The target is TraA, a conjugative transfer protein of the bacterial IncI1 plasmid: MSPQMIQKLPAIHLLEGMFPELTTNQLKVCVFYAMGVPYDAIAQNCRLSPETVRTYLKRSLKNLNLDGYDALRSAVLMRTFVFMIGNTAKENEKM

The starting design is a minibinder of 89 residues: MEEFIKFLVRSIVEAINKFPALSKSEKKYHTKLVYELGDAIIKYLRGEISEKELKRKMREIVKKLLKNPNFRELLKAAKEKYKGRSLNQ

Co-folded model of the target and the binder:
Amino acid sequence: MSPQMIQKLPAIHLLEGMFPELTTNQLKVCVFYAMGVPYDAIAQNCRLSPETVRTYLKRSLKNLNLDGYDALRSAVLMRTFVFMIGNTAKENEKM
Amino acid sequence: MEEFIKFLVRSIVEAINKFPALSKSEKKYHTKLVYELGDAIIKYLRGEISEKELKRKMREIVKKLLKNPNFRELLKAAKEKYKGRSLNQ
């Protein structure tokens, strides 16, 4: 695990609990994909081949039971938002 | 990571504007709050504010977002549409 990847995605640990269906590497690939990053750029950032990036996205769709890459993008974005709101609301109840 | 936050904010704003139970003024108010939330997160990622200050801003904004029952319905619908099998464990 490279230090550069850790520093660029400091919130990845928060996202891991939201996507128990995915490995950390699958989640990283899905996050970049949701941002609109091209496969070659995702591959460079994750130190994977573009073919492996495609495989991770395909496996992520299957593991999340989604019907297409548009649904993957929406799921990553909306689940993240719902989680952040819910986690913050729990912290507000403690205070 | 900043680009992810920008896409997240845009997606949420689109959902707010399409949600029929929110009035025009409610859509404007909640959109402003979501932009403020995204701005705070981006400032934290740039090192402009501390984690403690980010958490304080997030708590304030989330309280305001959740006061409106129609916004809570939007969140409930989103949770149901995108829930995973293991989220409840």

The site on TraA is mostly helical and largely hydrophobic. Much of it runs from Ser74 to Asn92, a stretch that includes Leu77, Met78, Arg79, Phe81, Val82, Met84 and Ile85, and it also takes in earlier target residues such as Ala11, Leu15, Val31 and Met35. Every structure and outcome here is a computational prediction, and none comes from an experiment.

Each variant mutates the best binder so far, which we call the incumbent, and is judged against it. We begin from a design that cannot be placed on TraA with any confidence.

The first variant carries Ile12Ala, in the binder's first helix, and it is predicted to boost binding. The binder now takes up a definite position, with Ala12 against the target's Phe81. A methyl group may leave room for that ring where a branched side chain would crowd it, although we have no reliable starting structure to check. This variant becomes the incumbent.

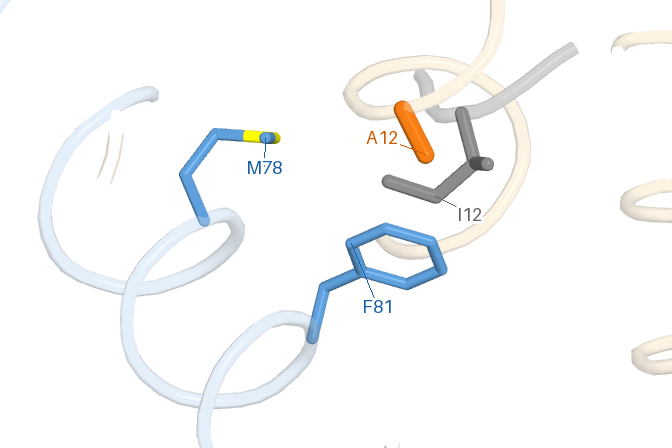
Ile12Ala beside target Met78 and Phe81, with the old side chain in gray, the new one in orange and target residues in blue. The close-ups each come from a single predicted structure, whose polar contacts are dashed; the text counts only contacts that most of the models share.

Phe4Lys+Leu45Ser changes helices 1 and 2 together, and it underperforms badly in silico. In the incumbent, Phe4 lies against target Met35, Leu77 and Thr80, while Leu45 has no lasting contact with TraA. The variant cannot be docked reliably. A charge in a greasy patch could be responsible, but so could a polar serine loosening the binder's own fold. We keep neither mutation.

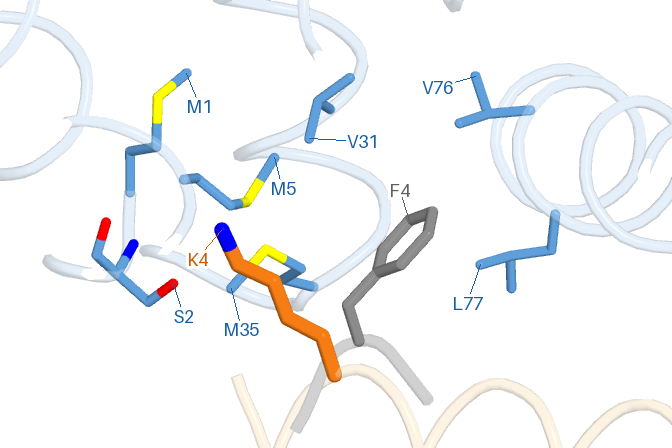
Phe4Lys, with the variant superimposed on the earlier design's pose, near target Val31, Met35, Val76 and Leu77.

Leu8Ile, in helix 1, is predicted to stabilize the complex greatly. Leucine touches target Leu77, Thr80, Phe81 and Met84, and isoleucine keeps all but Met84, which also parts from binder Leu37 and Met58. Meanwhile the binder's Phe4 gives up target Thr80 and gains Leu15, Val31 and Val76. Since leucine and isoleucine are isomers, shape is the likely cause: branching nearer the backbone may let the helix seat Phe4 more deeply. Ile8 is carried forward.

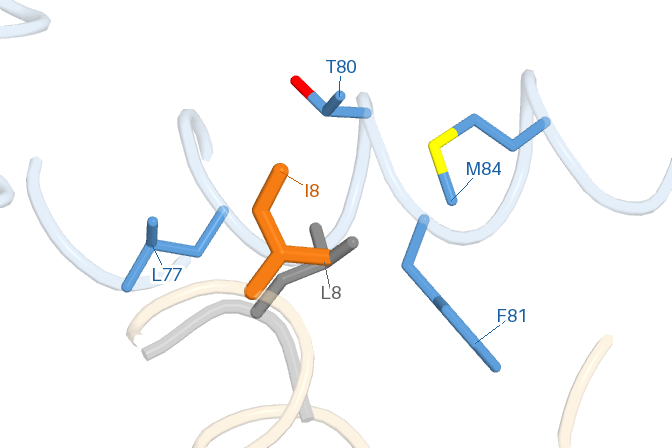
Leu8Ile among target Leu77, Thr80, Phe81 and Met84.

Over in helix 4, Leu75Arg is predicted to diminish binding sharply. Leu75 rests on the target's Phe81 and Ile85, and with arginine there, no dependable arrangement of the complex emerges. A bulky guanidinium group may be hard to accommodate on this nonpolar surface, but we have no contacts to confirm that. Leucine stays.

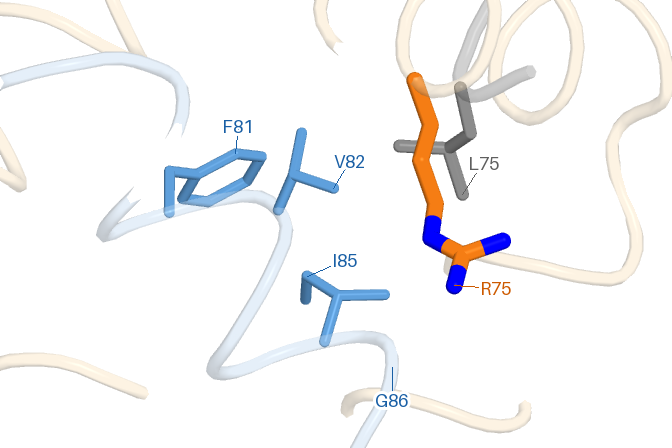
Leu75Arg with target Phe81, Val82, Ile85 and Gly86.

Back in helix 1, Phe7Ala outperforms the incumbent in silico. The phenylalanine reaches target Met35 and Leu77, whereas alanine meets only Leu77, so the contacts alone do not explain the gain. Perhaps the ring crowds the binder's Phe4, which uses those same target residues. Ala7 joins Ile8 and Ala12 in the incumbent.

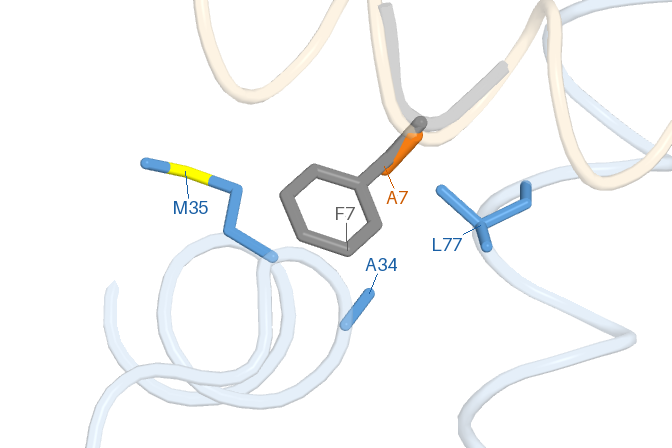
Phe7Ala next to target Ala34, Met35 and Leu77.

With Phe4Asn+Ala7Trp, a turn apart on that helix, the prediction is a strongly destabilized complex. Asn4 keeps target Met35 but loses Leu15, Val31, Val76 and Leu77, and Trp7, for all its size, reaches only Leu77, as alanine does. Binder Ile8 also loses target Leu77, while a backbone hydrogen bond appears from binder Gly84 to target Glu21. Losing the ring at position 4 is a plausible cause, though bulk at position 7 may contribute. Both mutations are set aside.

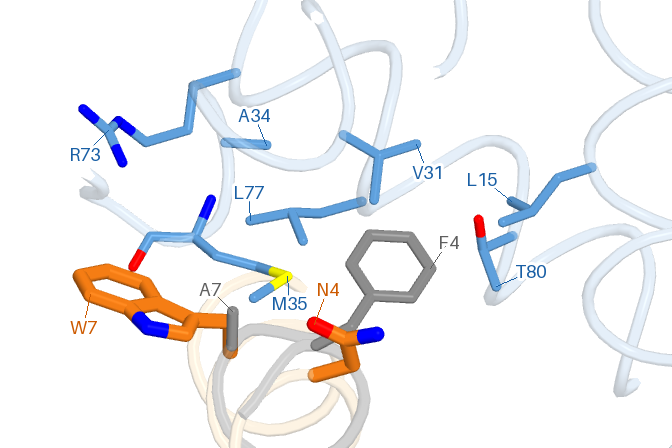
Phe4Asn+Ala7Trp amid target residues including Leu15, Val31, Met35 and Leu77.

The next variant, Ile8Phe, underperforms by a wide margin in silico. The ring holds on to target Leu77 and Phe81 but trades Thr80 for Met84. Binder Phe4 regains target Thr80, binder Met58 regains target Met84, and binder Arg59 loses target Met95. Much of this recalls the arrangement with leucine, which suggests that isoleucine's shape matters more here than hydrophobic bulk. We stay with Ile8.

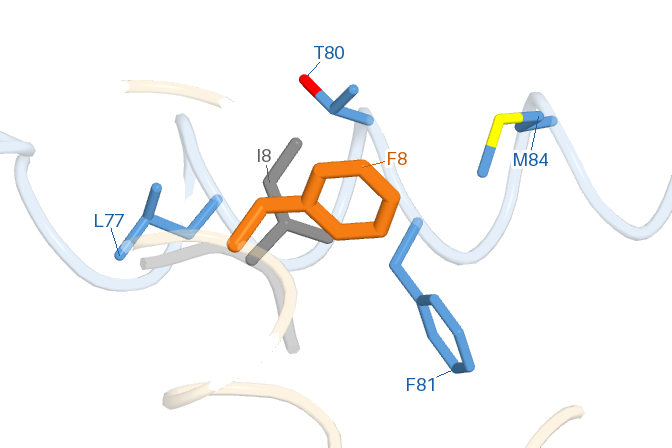
Ile8Phe against target Leu77, Thr80, Phe81 and Met84.

Leu66Ile+Tyr82Leu, in helices 3 and 4, is predicted to diminish binding. Leu66 sits against target Ile85, whereas isoleucine only grazes Ile85 and Ala89. Tyr82 covers target Ser74, Ala75 and Met78 and makes a backbone hydrogen bond to Arg79; leucine contacts Ala75, Met78 and Arg79 but loses Ser74 and that bond. Either loss could account for the result, and the incumbent stands.

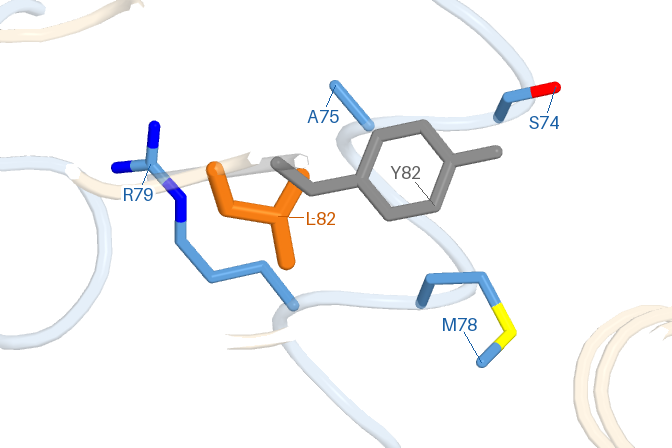
Tyr82Leu alongside target Ser74, Ala75, Met78 and Arg79.

Ser86Phe, in the loop after helix 4, leaves predicted binding about where it is. Serine just brushes the target's Pro20, and phenylalanine finds no consistent partner. A hydrophobic ring presumably adds little without a surface to bury itself against, and it is not kept.

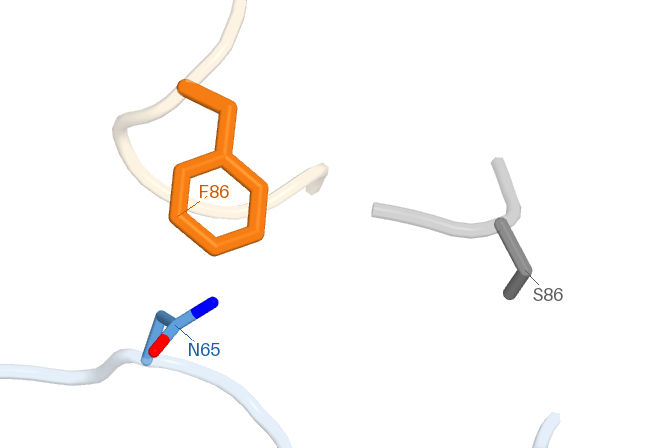
Ser86Phe, with the old binder superimposed on the new pose, and target Asn65.

Returning to helix 4, Leu75Glu performs on a par with the incumbent in silico. Leucine's packing against target Phe81 and Ile85 gives way to glancing contact with Val82, Ile85 and Gly86. Elsewhere, binder Ile41 gains target Met84 and binder Arg59 loses target Met95. The leucine's contacts thus appear dispensable, or at least replaceable, but the incumbent is unchanged.

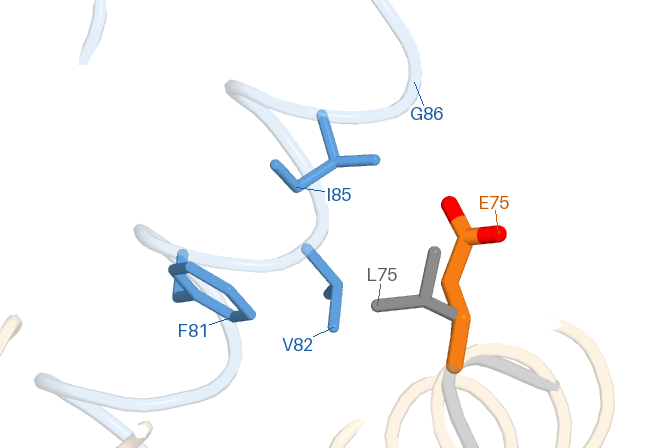
Leu75Glu near target Phe81, Val82, Ile85 and Gly86.

At the same position, Leu75Lys is predicted neither to stabilize nor to destabilize the complex appreciably. Lysine loses target Phe81 but still lies on Ile85, probably through its methylene chain. With both glutamate and lysine tolerated, charge alone cannot explain the arginine result, which may reflect that side chain's particular size and shape. Again we retain leucine.

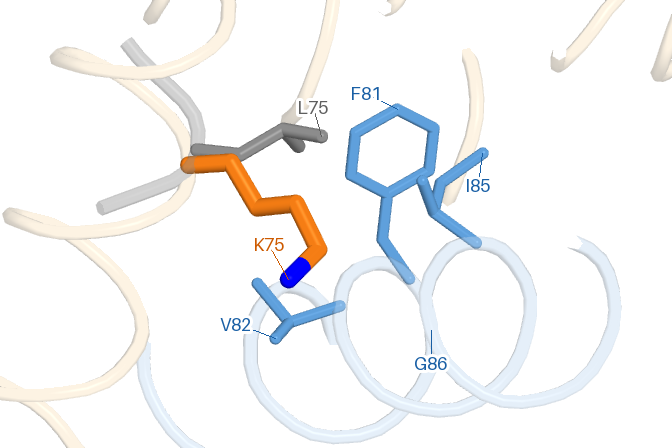
Leu75Lys beside target Phe81, Val82, Ile85 and Gly86.

Ile8Ala+Ala12Gly shortens two side chains in helix 1 and is predicted to diminish binding severely. Ala8 retains only target Thr80, losing Leu77 and Phe81, while Gly12 merely skims Met78 and the Phe81 ring that alanine rests on. Binder Phe71 and Leu75 lose target Phe81 too, and the contacts of helix 3 shift. Uncovering that ring seems costly, and glycine may also weaken the helix, but we cannot separate the two mutations. Neither goes forward.

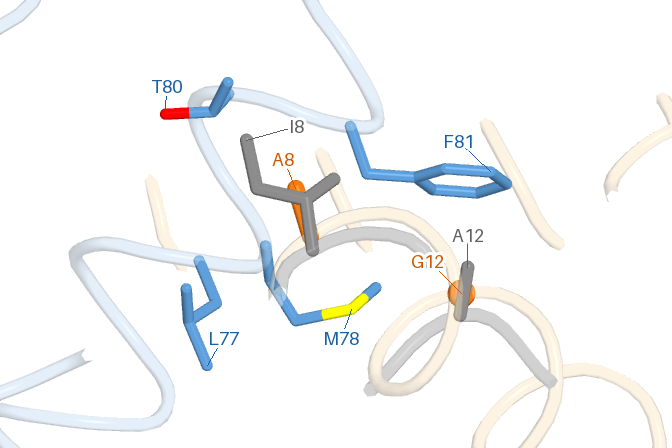
Ile8Ala+Ala12Gly with target Leu77, Met78, Thr80 and Phe81.

In the binder's tail, Leu87Trp makes no real difference in silico. Leucine has only a faint contact with target Met18, and tryptophan settles nowhere on TraA. As at position 86, a larger aromatic group apparently buys nothing, so Leu87 remains.

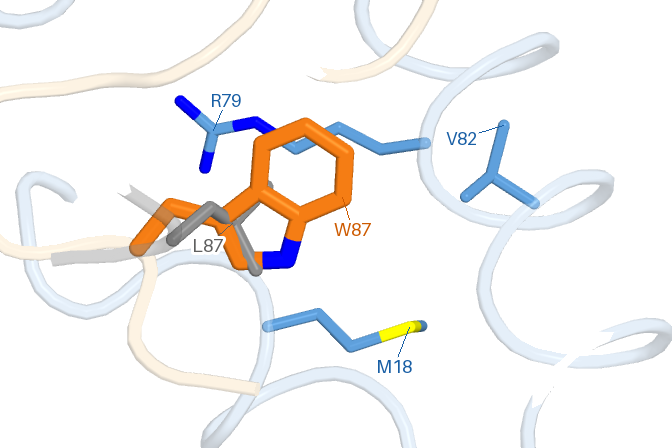
Leu87Trp and target Met18, Arg79 and Val82.

For Ser11Ala+Glu51Asp, in helices 1 and 3, predicted binding is essentially unchanged. Ala11 keeps serine's contact with target Leu77 and adds Met78, while neither acid at position 51 engages TraA steadily. The serine hydroxyl seems unnecessary, but the pair offers no advantage and is not adopted.

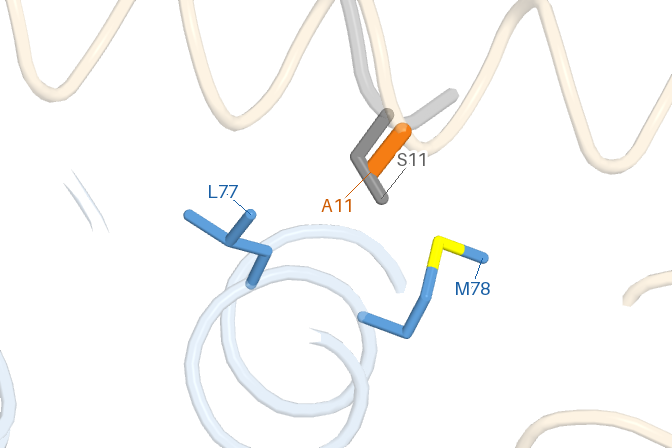
Ser11Ala next to target Leu77 and Met78.

Val62Gln, in helix 3, is predicted to destabilize the complex. Valine nestles among target Ile85, Thr88 and Ala89. Glutamine keeps Ile85 and forms a hydrogen bond to the backbone of target Met84, but the other packing goes, as does the backbone hydrogen bond between binder Arg59 and target Asn92. The new bond probably cannot repay the loss of a compact nonpolar fit. Valine stays.

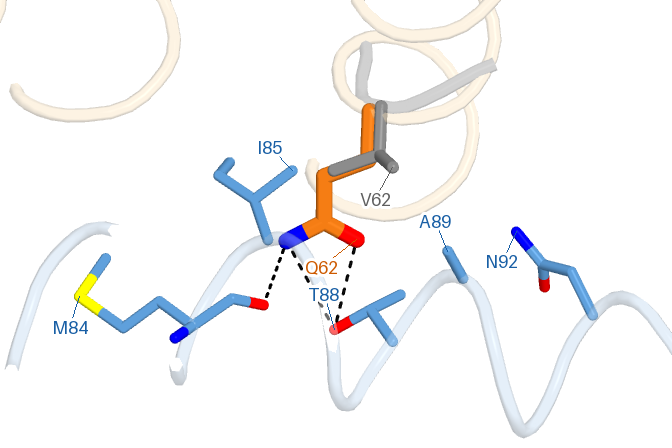
Val62Gln among target Met84, Ile85, Thr88, Ala89 and Asn92.

Ala15Glu, further along helix 1, roughly matches the incumbent in silico. Alanine scarcely reaches target Met78, whereas the longer glutamate lies against it, and binder Phe4 picks up target Thr80. This looks like the rim of the interface, where a charge can stay in water and extra contact counts for little. We keep alanine.

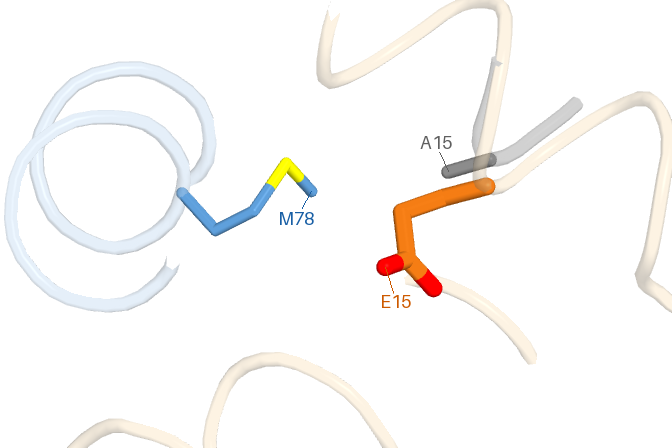
Ala15Glu beside target Met78.

Lys83Gln, in helix 4, is predicted to be about neutral for binding. Both side chains make only marginal contact with the target's Arg79. Removing a positive charge near an arginine might relieve repulsion, but any such effect seems negligible here, and the mutation is not retained.

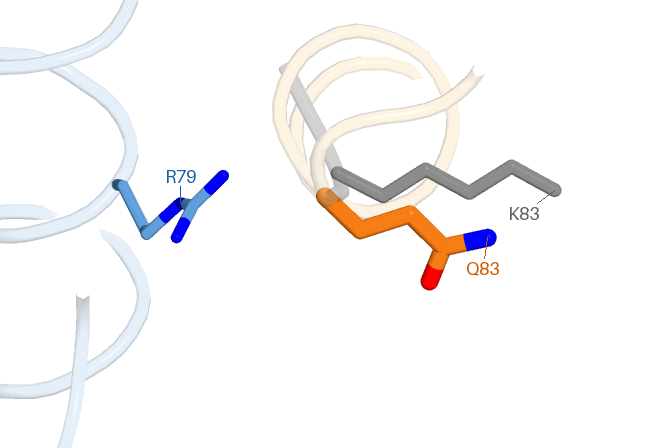
Lys83Gln near target Arg79.

Leu75Phe+Lys83Gly, both in helix 4, is predicted to boost binding. Phe75 keeps target Ile85 and exchanges Phe81 for Val82, while Gly83, like lysine, hardly meets target Arg79. Binder Tyr82 gains packing against that arginine, binder Leu87 gains target Phe83, and binder Phe71 loses target Phe81. The ring may suit this surface better, or glycine may let the tail settle closer; neither mutation is tested alone, so the credit belongs to the pair. This is our new incumbent.

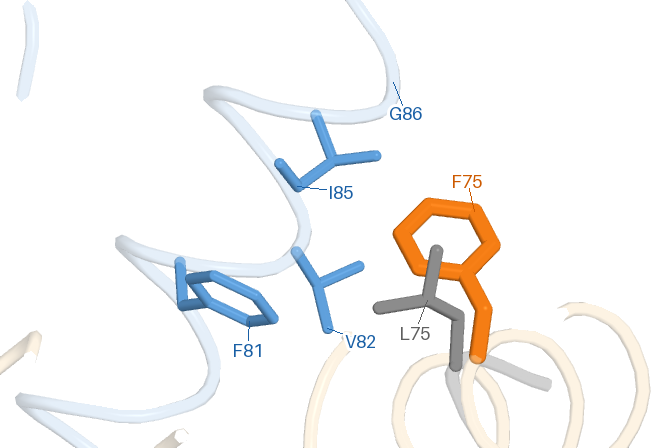
Leu75Phe with target Phe81, Val82, Ile85 and Gly86.

At the binder's amino terminus, Met1Tyr underperforms heavily in silico. Methionine touches target Ala11, and tyrosine keeps that contact while adding Leu9 and Pro10. The contacts do not explain the drop, a reminder that touching more of the target need not improve a design. Met1 stays.

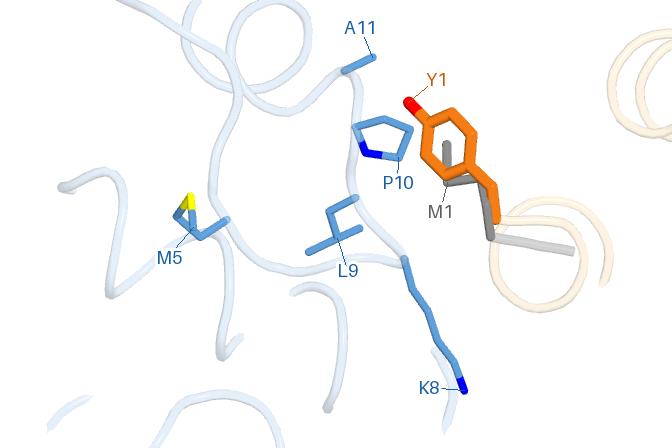
Met1Tyr near target Met5, Lys8, Leu9, Pro10 and Ala11.

The best design overall therefore carries Phe7Ala+Leu8Ile+Ile12Ala+Leu75Phe+Lys83Gly. It far outperforms the starting design in silico, and its interface is modelled with confidence.

Its sequence is: MEEFIKAIVRSAVEAINKFPALSKSEKKYHTKLVYELGDAIIKYLRGEISEKELKRKMREIVKKLLKNPNFRELFKAAKEKYGGRSLNQ

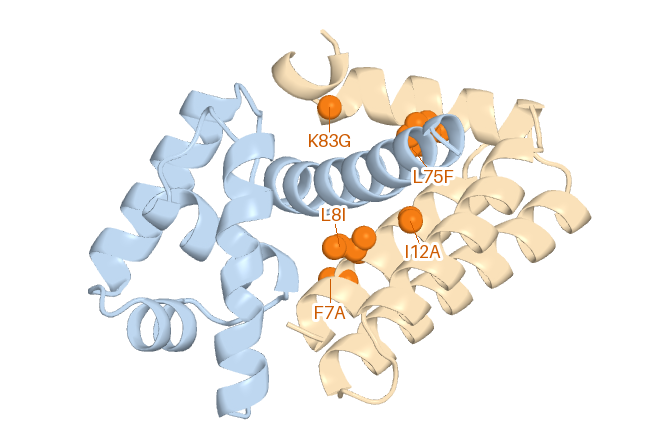
The whole final complex, with TraA in pale blue, the binder in pale orange and the side chains that differ from the start as orange spheres.

So what does TraA want from a binder? The predictions favor a closely fitted hydrophobic face on helix 1. Phe4 fills the patch formed by target Leu15, Val31, Met35, Val76 and Leu77, and isoleucine at position 8, much preferred to leucine or phenylalanine, meets target Leu77, Thr80 and Phe81. Positions 7 and 12 do best with alanine, facing target Leu77 and Phe81 respectively.

Further along, they favor a compact valine at 62 and Leu66 against target Ile85, with binder Arg59 and Tyr82 making backbone hydrogen bonds to target Asn92 and Arg79. Phe75, on target Val82 and Ile85, is favored together with Gly83. Leu66 and Tyr82 are likewise supported only as a pair, and Arg59 only by its contacts. The substitutions tried at positions 11, 15, 51, 86 and 87 matter little.

The predictions argue against bulk at 7 and 12, glutamine at 62, arginine at 75 and tyrosine at 1. On the evidence of paired mutations, they also disfavor a polar residue at 4 and shrinking positions 8 and 12 together, which leaves the target's Phe81 poorly covered.